The target is segregation and condensation protein B from Anaerococcus, or possibly one domain of it.

Target sequence: MDKDYLKGLIEEILYIWAEPIDIDDLSSIIYDYNKTEIKKALFELIEERNNRESGLIIRDFTGSYQFTTRKCHDKYFEKVIKKTEKKLGTSTLETLSIIAYKQPITRAEIDKIRGVNSQSTIDSLMDKGLIEENGRLDKIGKPIIYITSKYFLQYFNISSLDELPEISFDEEADLNED

Starting minibinder sequence: MSLKDEFLKEFFSEEFRKELLKEAKKRGVKIEDLEEIGEIIVLIYFGMKLLAPGESNKDIAKAIIDFFLKQ

Predicted starting complex, target first:
């Protein structure tokens, strides 16, 4: 089968799916092709799109892929796309930043870094779908562990947490978990 | 080109805003383009400010501009 045919099929699926889709789901849909062929075609398609100066690109959201617009063109789309009127508040962004950089993390650890109770900001972030629960620690109280969601990546239009600037963490903050 | 001065003032001290503007100008980045990516620069600022207390405002501003230029 022609490689351009497979790339076209992948494009149509990405268009219809309209959310990030991983390789396993893509492979299940395109059952006539092996996973290696699909990955190769997808990555070639991503490269071809990245080499253009305009048009849709395919962004990698931690192993899931989605058509997106280019950030450099956002100024053209402001009237086409109404920006959300609801922005995250200062306290919510503080909590989110701690989770983004220190995940997996408990509420107690967040509270220690912020110096205030974070329950309401965590609830708000959960309601907005920006964070999710990722199990519980095996310690007294079995506290919930929080991580950022895949929607977090879409919200901030980044492909992975690795795009965030690196920082050196305070080792004392890590030690209180024990 | 609408700057949301109120947005930046809501999250950033005057001292930090001066450092951010200085770094943006040095690197040829317009402040309005920087504000277009919005809340993520605030997220980076809080992350570095809260989790890396040894980082200066200059270091944080540089990190934000470096992040913008990779986009």
């Amino acid at each position: 089968m022609d490689k351009d045919y497979l790339k076209g099929l992948i494009e149509e699926i990405l268009y219809i799916w309209a959310e990030p889709i991983d390789i396993d789901d893509l492979s299940s849909i395109i059952y006539d092709y092996n996973k290696t062929e699909i990955k190769k075609a997808l990555f070639e398609l991503i490269e071809e799109r990245n080499n253009r100066e305009s048009g849709l690109i395919i962004r990698d959201f931690t192993g899931s892929y989605q058509f997106t617009t280019r950030k450099c063109h956002d100024k053209y789309f402001e009237k086409v796309i109404k920006k959300t009127e609801k922005k995250l508040g200062t306290s919510t962004l503080e909590t989110l930043s701690i989770i983004a950089y220190k995940q997996p993390i408990t509420r107690a650890e967040i509270d220690k870094i912020r110096g205030v109770n974070s329950q309401s900001t965590i609830d708000s972030l959960m309601d907005k779908g920006l964070i999710e629960e990722n199990g519980r620690l095996d310690k007294i109280g079995k506290p919930i562990i929080y991580i950022t969601s895949k929607y977090f990546l879409q919200y901030f239009n980044i492909s992975s947490l690795d795009e965030l600037p690196e920082i050196s963490f305070d080792e004392e903050a890590d030690l209180n978990e024990d | 080109m609408s700057l949301k001065d109120e947005f930046l003032k809501e999250f950033f001290s005057e001292e930090f805003r001066k450092e951010l503007l200085k770094e943006a100008k040095k690197r040829g980045v317009k402040i309005e383009d920087l504000e277009e990516i919005g809340e993520i620069i605030v997220l980076i600022y809080f992350g570095m400010k809260l989790l890396a207390p040894g980082e200066s405002n200059k270091d944080i501003a540089k990190a934000i501009i470096d992040f913008f230029l990779k986009q």

Every structure and outcome here reflects a computer model's view of the interface, and none is a laboratory measurement.

Problem: With the starting binder as the parent, is a mutant changing glutamate 10 to aspartate and phenylalanine 67 to alanine worth pursuing for binding?

Solution: No, it is predicted to bind far worse. In the binder's fourth helix, Phe67 lies against the target's Ile158, Glu163 and Pro165, and alanine keeps only the proline. Position 10 gives up just a faint touch on the target's Thr90. The missing ring is the likelier cause, though the replacements come together.

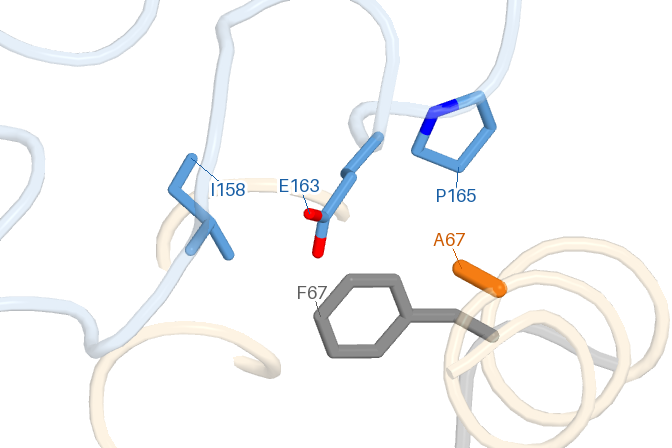
Phenylalanine 67 to alanine, with the old side chain gray, the new one orange, and the target's Ile158, Glu163 and Pro165 blue. Here and below, any dashes link polar atoms that lie close in one sampled model; the text goes by what most predictions agree on, which may be fewer bonds.

Problem: What is the binding outcome of phenylalanine 67 to leucine?

Solution: A predicted reduction. Leucine only grazes the target's Glu163, and the binder's Gln71 loses its hydrogen bond to that residue. Greasiness alone seems insufficient here without the ring's reach.

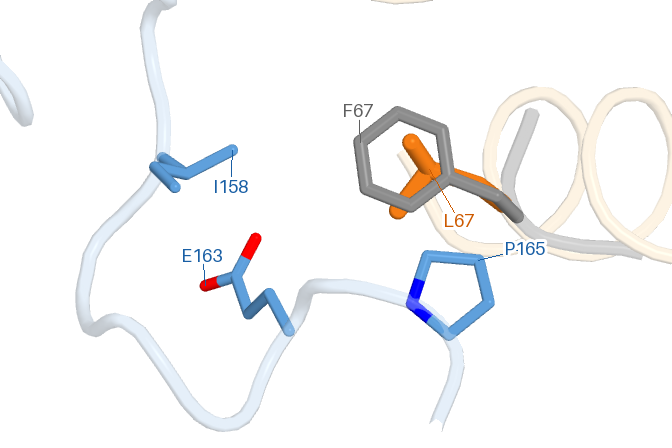
Phenylalanine 67 to leucine, beside the target's Ile158, Glu163 and Pro165.

Problem: Is there any binding penalty from leucine 43 to alanine?

Solution: Yes, a penalty is predicted. From the binder's third helix, Leu43 fills a largely hydrophobic pocket formed by the target's Leu96, Ser97, Phe152, Phe156 and Leu164. Alanine merely brushes the target's Ser97 and Tyr101, presumably leaving the pocket underfilled.

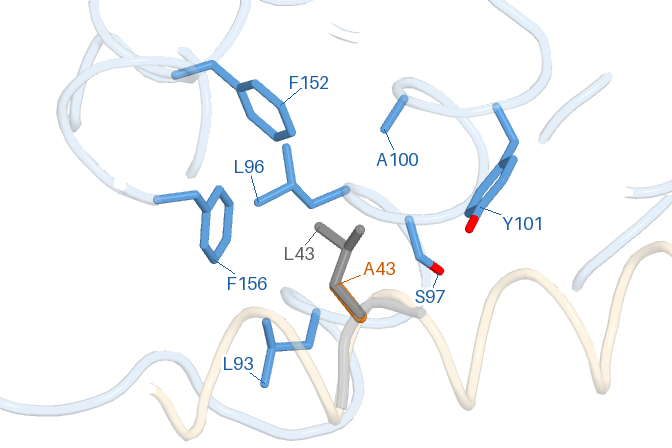
Leucine 43 to alanine, near the target's Leu96, Ser97, Phe152 and Phe156.

Problem: Would changing glutamate 39 to aspartate, leucine 43 to isoleucine and phenylalanine 67 to leucine make binding weaker than the parent's, or stronger?

Solution: Much weaker, by prediction, and the binder docks differently. Its Glu39 hydrogen-bonds to the target's Tyr155 and Leu88 backbone, whereas Asp39 forms a salt bridge with the target's Lys102. Ile43 shifts toward the target's Tyr101 and Ile167, and Leu67 to the target's Arg114. Several anchors change at once, so the blame cannot be divided.

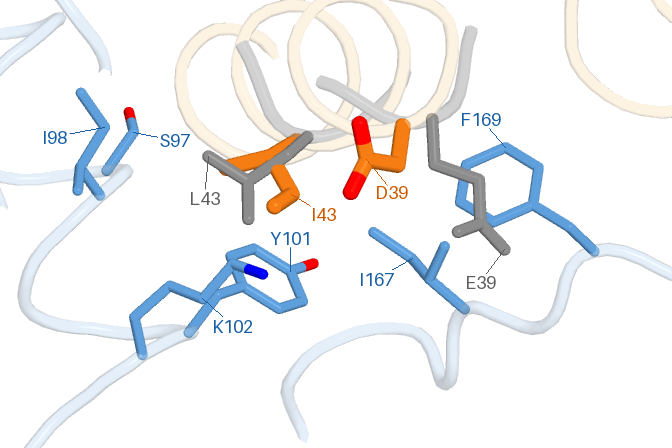
Leucine 43 to isoleucine and glutamate 39 to aspartate near the target's Tyr101, Lys102 and Phe169, with the parent overlaid on the mutant's pose.

Problem: Is the glycine 47 to valine mutant worth pursuing for binding?

Solution: No, its computed binding is far worse. Gly47, in the third helix, skims the target's Ser97, Tyr101 and Ile167. Valine presses on these and Phe169, but the binder's Leu51 loses the target's Tyr101 and Ile167, and its Leu43 loses the target's Leu164. The added bulk probably props the helix away from the surface.

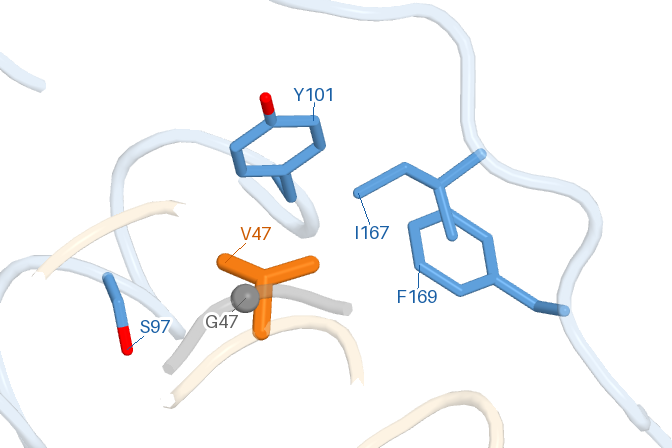
Glycine 47 to valine, facing the target's Ser97, Tyr101, Ile167 and Phe169.

Problem: How does binding respond to phenylalanine 11 to tyrosine?

Solution: With a predicted improvement, and this mutant becomes the parent. Phe11, in the binder's first helix, rests on the target's Thr90 and Leu93. Tyrosine keeps the Leu93 contact and hydrogen-bonds to the backbone of the target's Leu88. Its hydroxyl likely explains the gain, since loops often leave backbone groups free for a partner.

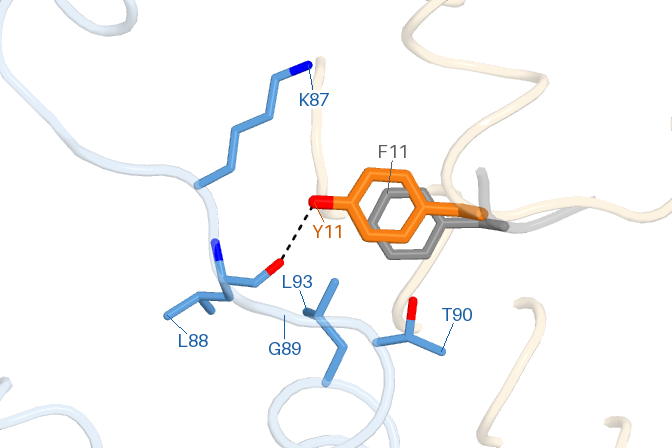
Phenylalanine 11 to tyrosine, beside the target's Leu88, Thr90 and Leu93.

Problem: Is there any binding penalty from phenylalanine 7 to leucine, glutamate 10 to leucine and phenylalanine 46 to valine together?

Solution: Yes, the model expects one. Phe46, in the third helix, spans the target's Thr90, Leu93 and Glu94, while valine reaches only Glu94. Leu10 cannot keep the parent's salt bridge to the target's Lys87, and Leu7 loses a faint touch there. Reduced coverage at 46 is a plausible cause, but is not isolated.

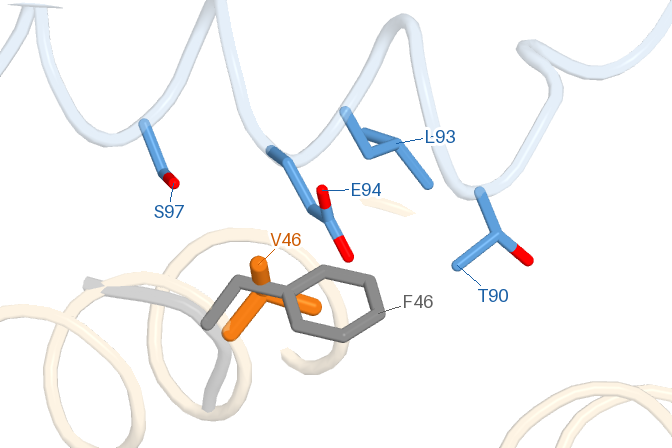
Phenylalanine 46 to valine, against the target's Thr90, Leu93 and Glu94.

Problem: Would a mutant with glutamate 36 to tyrosine, glycine 47 to valine and leucine 51 to methionine bind more weakly than the parent, or more strongly?

Solution: Far more weakly, according to the prediction. Tyr36 gains packing on the target's Asp74, Lys75 and Glu78. Val47 again presses on the target's Tyr101 and Ile167, which Met51, unlike leucine, no longer contacts. Valine is heavily penalized alone, so it may account for this result too.

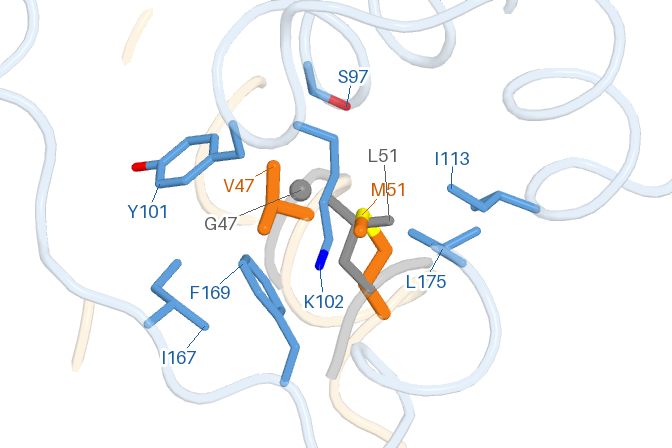
Leucine 51 to methionine and glycine 47 to valine, near the target's Tyr101, Lys102, Ile167 and Phe169.

Problem: Is a mutant with methionine 1 to asparagine, glutamate 36 to serine and glycine 38 to tyrosine worth pursuing?

Solution: Not for binding, which is predicted to stay about the same, so the parent stands. Binder positions 1 and 38 make no lasting contact before or after. Position 36 trades a slight touch on the target's Glu78 for packing on Asp74. These positions appear peripheral.

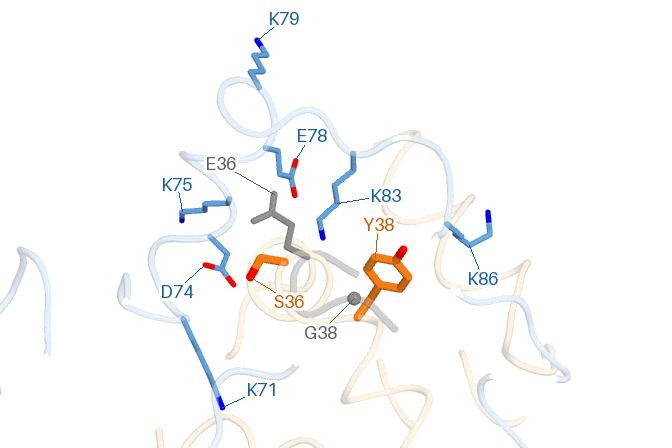
Glutamate 36 to serine and glycine 38 to tyrosine, near the target's Asp74, Lys75 and Glu78.

Problem: What is the binding outcome of glutamate 10 to lysine, methionine 48 to phenylalanine and alanine 63 to isoleucine?

Solution: A computed improvement, and all three replacements pass into the new parent. Lys10 gives up the salt bridge to the target's Lys87, so that pairing looks dispensable. Phe48 keeps methionine's contact with the target's Ile167, and Ile63, in the fourth helix, keeps alanine's with the target's Pro165. These larger hydrophobic side chains may cover that loop better, but no single replacement can take the credit.

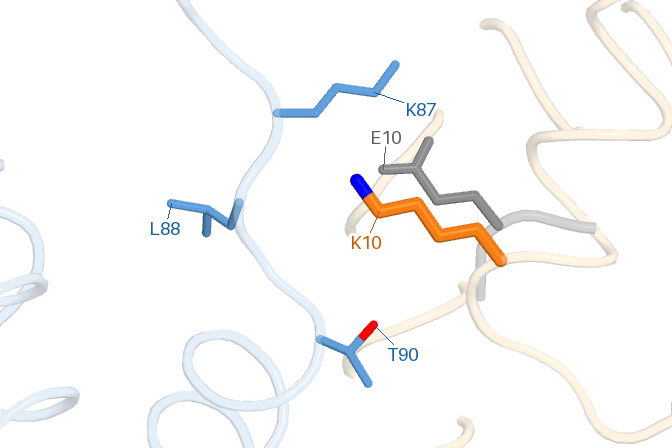
Glutamate 10 to lysine, near the target's Lys87, Leu88 and Thr90.

Problem: Is there any binding penalty from leucine 43 to isoleucine with phenylalanine 48 to leucine?

Solution: Yes, binding is predicted to drop. Ile43 picks up the target's Leu93 and a backbone hydrogen bond to Ser97, but loses Phe152 and Leu164. Branching close to the backbone may limit its reach into the pocket. Leu48 still meets the target's Ile167, though its smaller size could also contribute.

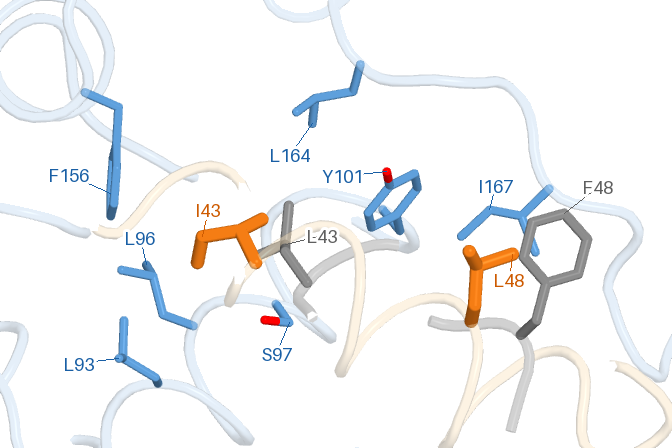
Leucine 43 to isoleucine and phenylalanine 48 to leucine, near the target's Leu96, Phe156, Leu164 and Ile167.

Problem: Would leucine 43 to methionine, isoleucine 63 to valine and phenylalanine 67 to histidine weaken binding or strengthen it?

Solution: They are predicted to weaken it greatly, with the binder in another orientation. Met43 leaves the pocket for the target's Tyr101, Lys102 and Ile167. Val63 and His67 abandon the target's Pro165, the former for Thr90 and the latter for Glu94 and Arg114. Weaker hydrophobic cover on the proline may allow the move, though this mutant cannot separate the causes.

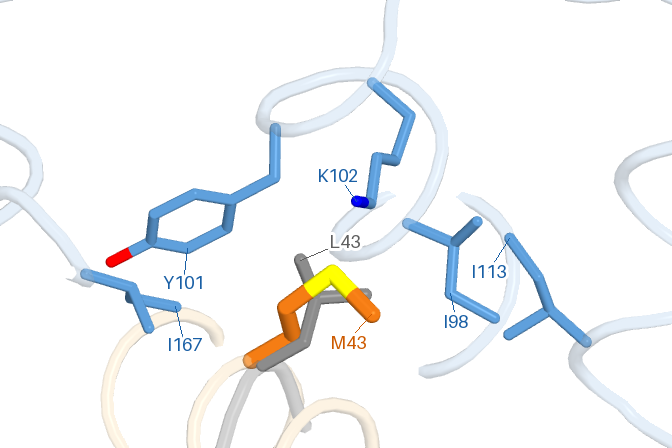
Leucine 43 to methionine near the target's Tyr101, Lys102 and Ile167, with the parent superimposed on the mutant's pose.

Problem: Is the phenylalanine 48 to alanine mutant worth pursuing for binding?

Solution: No, it is expected to bind worse. Alanine still contacts the target's Ile167 but offers much less surface, and the binder's Leu43 loses the target's Phe156. Bulk at 48 may help seat the third helix.

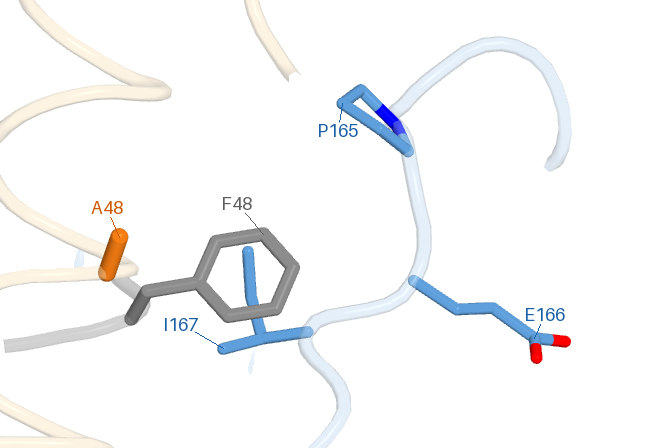
Phenylalanine 48 to alanine, beside the target's Pro165, Glu166 and Ile167.

Problem: What happens to binding with leucine 51 to arginine?

Solution: A large predicted reduction. Leu51 nestles among the target's Tyr101, Lys102, Ile113, Ile167 and Phe169. Arginine loses Tyr101 and Ile113 and brings its positive charge close to that of Lys102. Repulsion and poorer hydrophobic packing probably both count.

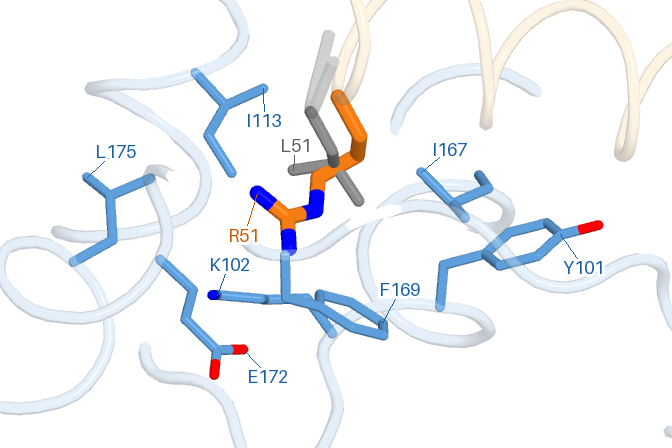
Leucine 51 to arginine, among the target's Tyr101, Lys102, Ile113 and Phe169.

Problem: Is there any binding penalty from leucine 43 to lysine?

Solution: Yes, a severe one is predicted. The model finds no reliable placement for the binder, so the new contacts are unknown. Burying a charge where leucine meets the target's Leu96, Phe152 and Phe156 would likely be costly.

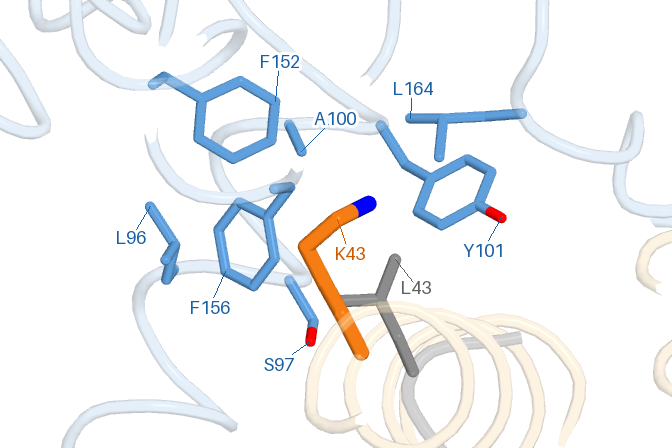
Leucine 43 to lysine, shown with the target's Leu96, Phe152, Phe156 and Leu164.

Problem: Would a mutant with phenylalanine 7 to threonine and valine 42 to alanine bind more weakly than the parent, or more strongly?

Solution: More strongly, by prediction, and it becomes the parent. Thr7 eases off the target's Lys87, and Ala42 off the target's Leu93, which the binder's Leu43 now contacts. A smaller neighbor may let Leu43 settle in, but the replacements are not separated and the contacts do not clearly explain the gain.

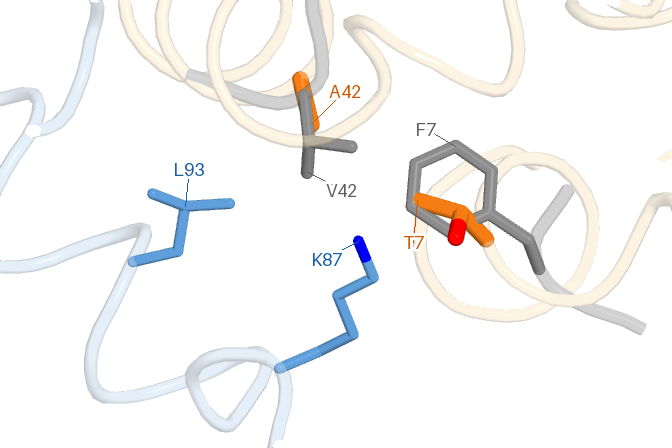
Valine 42 to alanine and phenylalanine 7 to threonine, beside the target's Leu93 and Lys87.

Problem: Is a mutant with glutamate 39 to glutamine and leucine 43 to methionine worth pursuing?

Solution: Not for binding, which is modelled as essentially unchanged, so the parent stays. Gln39 preserves the hydrogen bonds to the target's Tyr155 and Leu88 backbone, suggesting that the charge is unnecessary. Flexible, hydrophobic Met43 reproduces leucine's pocket contacts, so methionine alone is unlikely to explain the earlier reorientation.

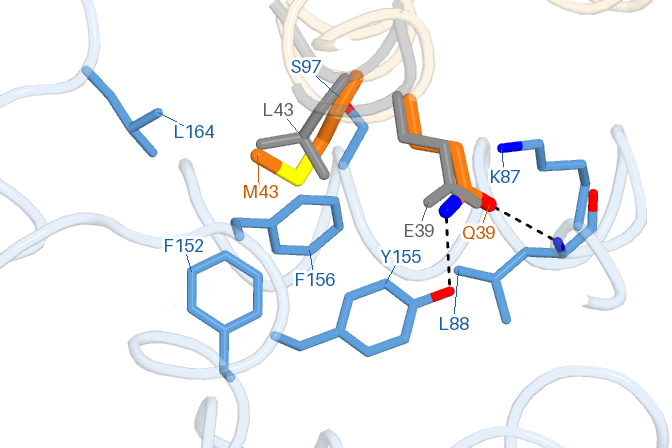
Leucine 43 to methionine and glutamate 39 to glutamine, near the target's Leu88, Phe152, Tyr155 and Phe156.

Problem: What is the binding outcome of tyrosine 11 to valine with isoleucine 40 to lysine?

Solution: A steep predicted reduction, with a different binding arrangement. Val11 lacks the hydroxyl that bonds to the target's Leu88 backbone and only grazes Phe169. Lys40 leaves isoleucine's hydrophobic partners, the target's Phe156 and Leu164, for Ile113. Either replacement could dislodge the binder.

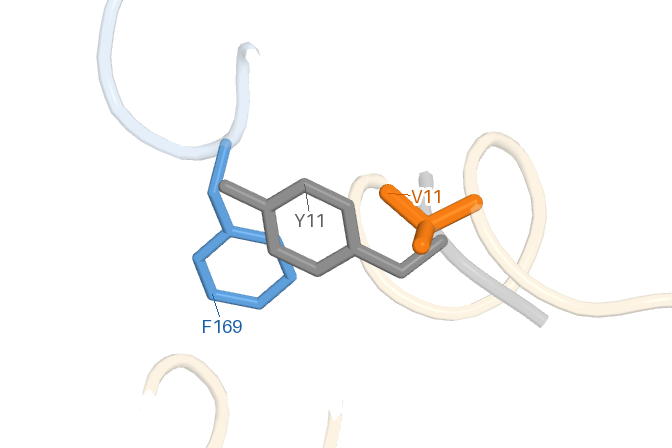
Tyrosine 11 to valine near the target's Phe169, with the parent laid over the mutant's pose.

The best design overall carries Thr7, Lys10, Tyr11, Ala42, Phe48 and Ile63. It is predicted to bind far better than the starting binder, with a confidently modelled interface.

Final sequence: MSLKDETLKKYFSEEFRKELLKEAKKRGVKIEDLEEIGEIIALIYFGFKLLAPGESNKDIAKIIIDFFLKQ

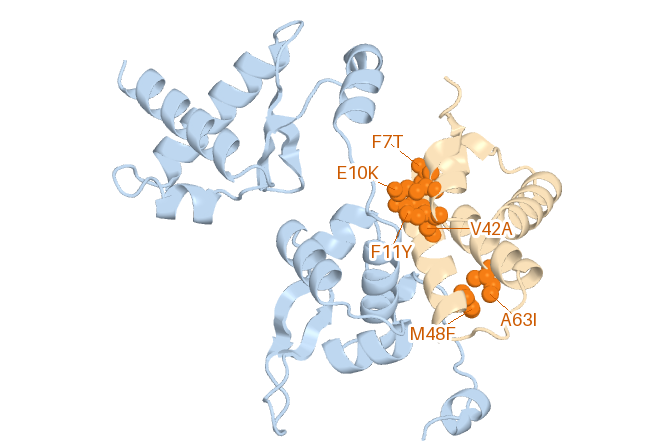
The final complex, with the target pale blue, the binder pale orange and the side chains that differ from the start as orange spheres.

For this target, the predictions favor a hydrophobic face on the binder's third helix. Position 43 suits leucine, or apparently methionine, in the pocket lined by the target's Leu96, Phe152 and Phe156, with Ile40 alongside. Leu51 suits the patch around the target's Tyr101 and Ile113, and Phe46 covers the target's Thr90, Leu93 and Glu94. Position 47 does best left as glycine, and 42 can be small.

Along the target's loop containing Pro165 and Ile167, the predictions favor substantial hydrophobic side chains: Phe48, Phe67 and possibly Ile63. At the target's Leu88 backbone they favor hydrogen bonds from Tyr11 and from glutamate or glutamine at 39, which also bonds to the target's Tyr155. They disfavor positive charge at 43 or 51, valine's bulk at 47, and shrinking the side chains at 43, 48 or 67.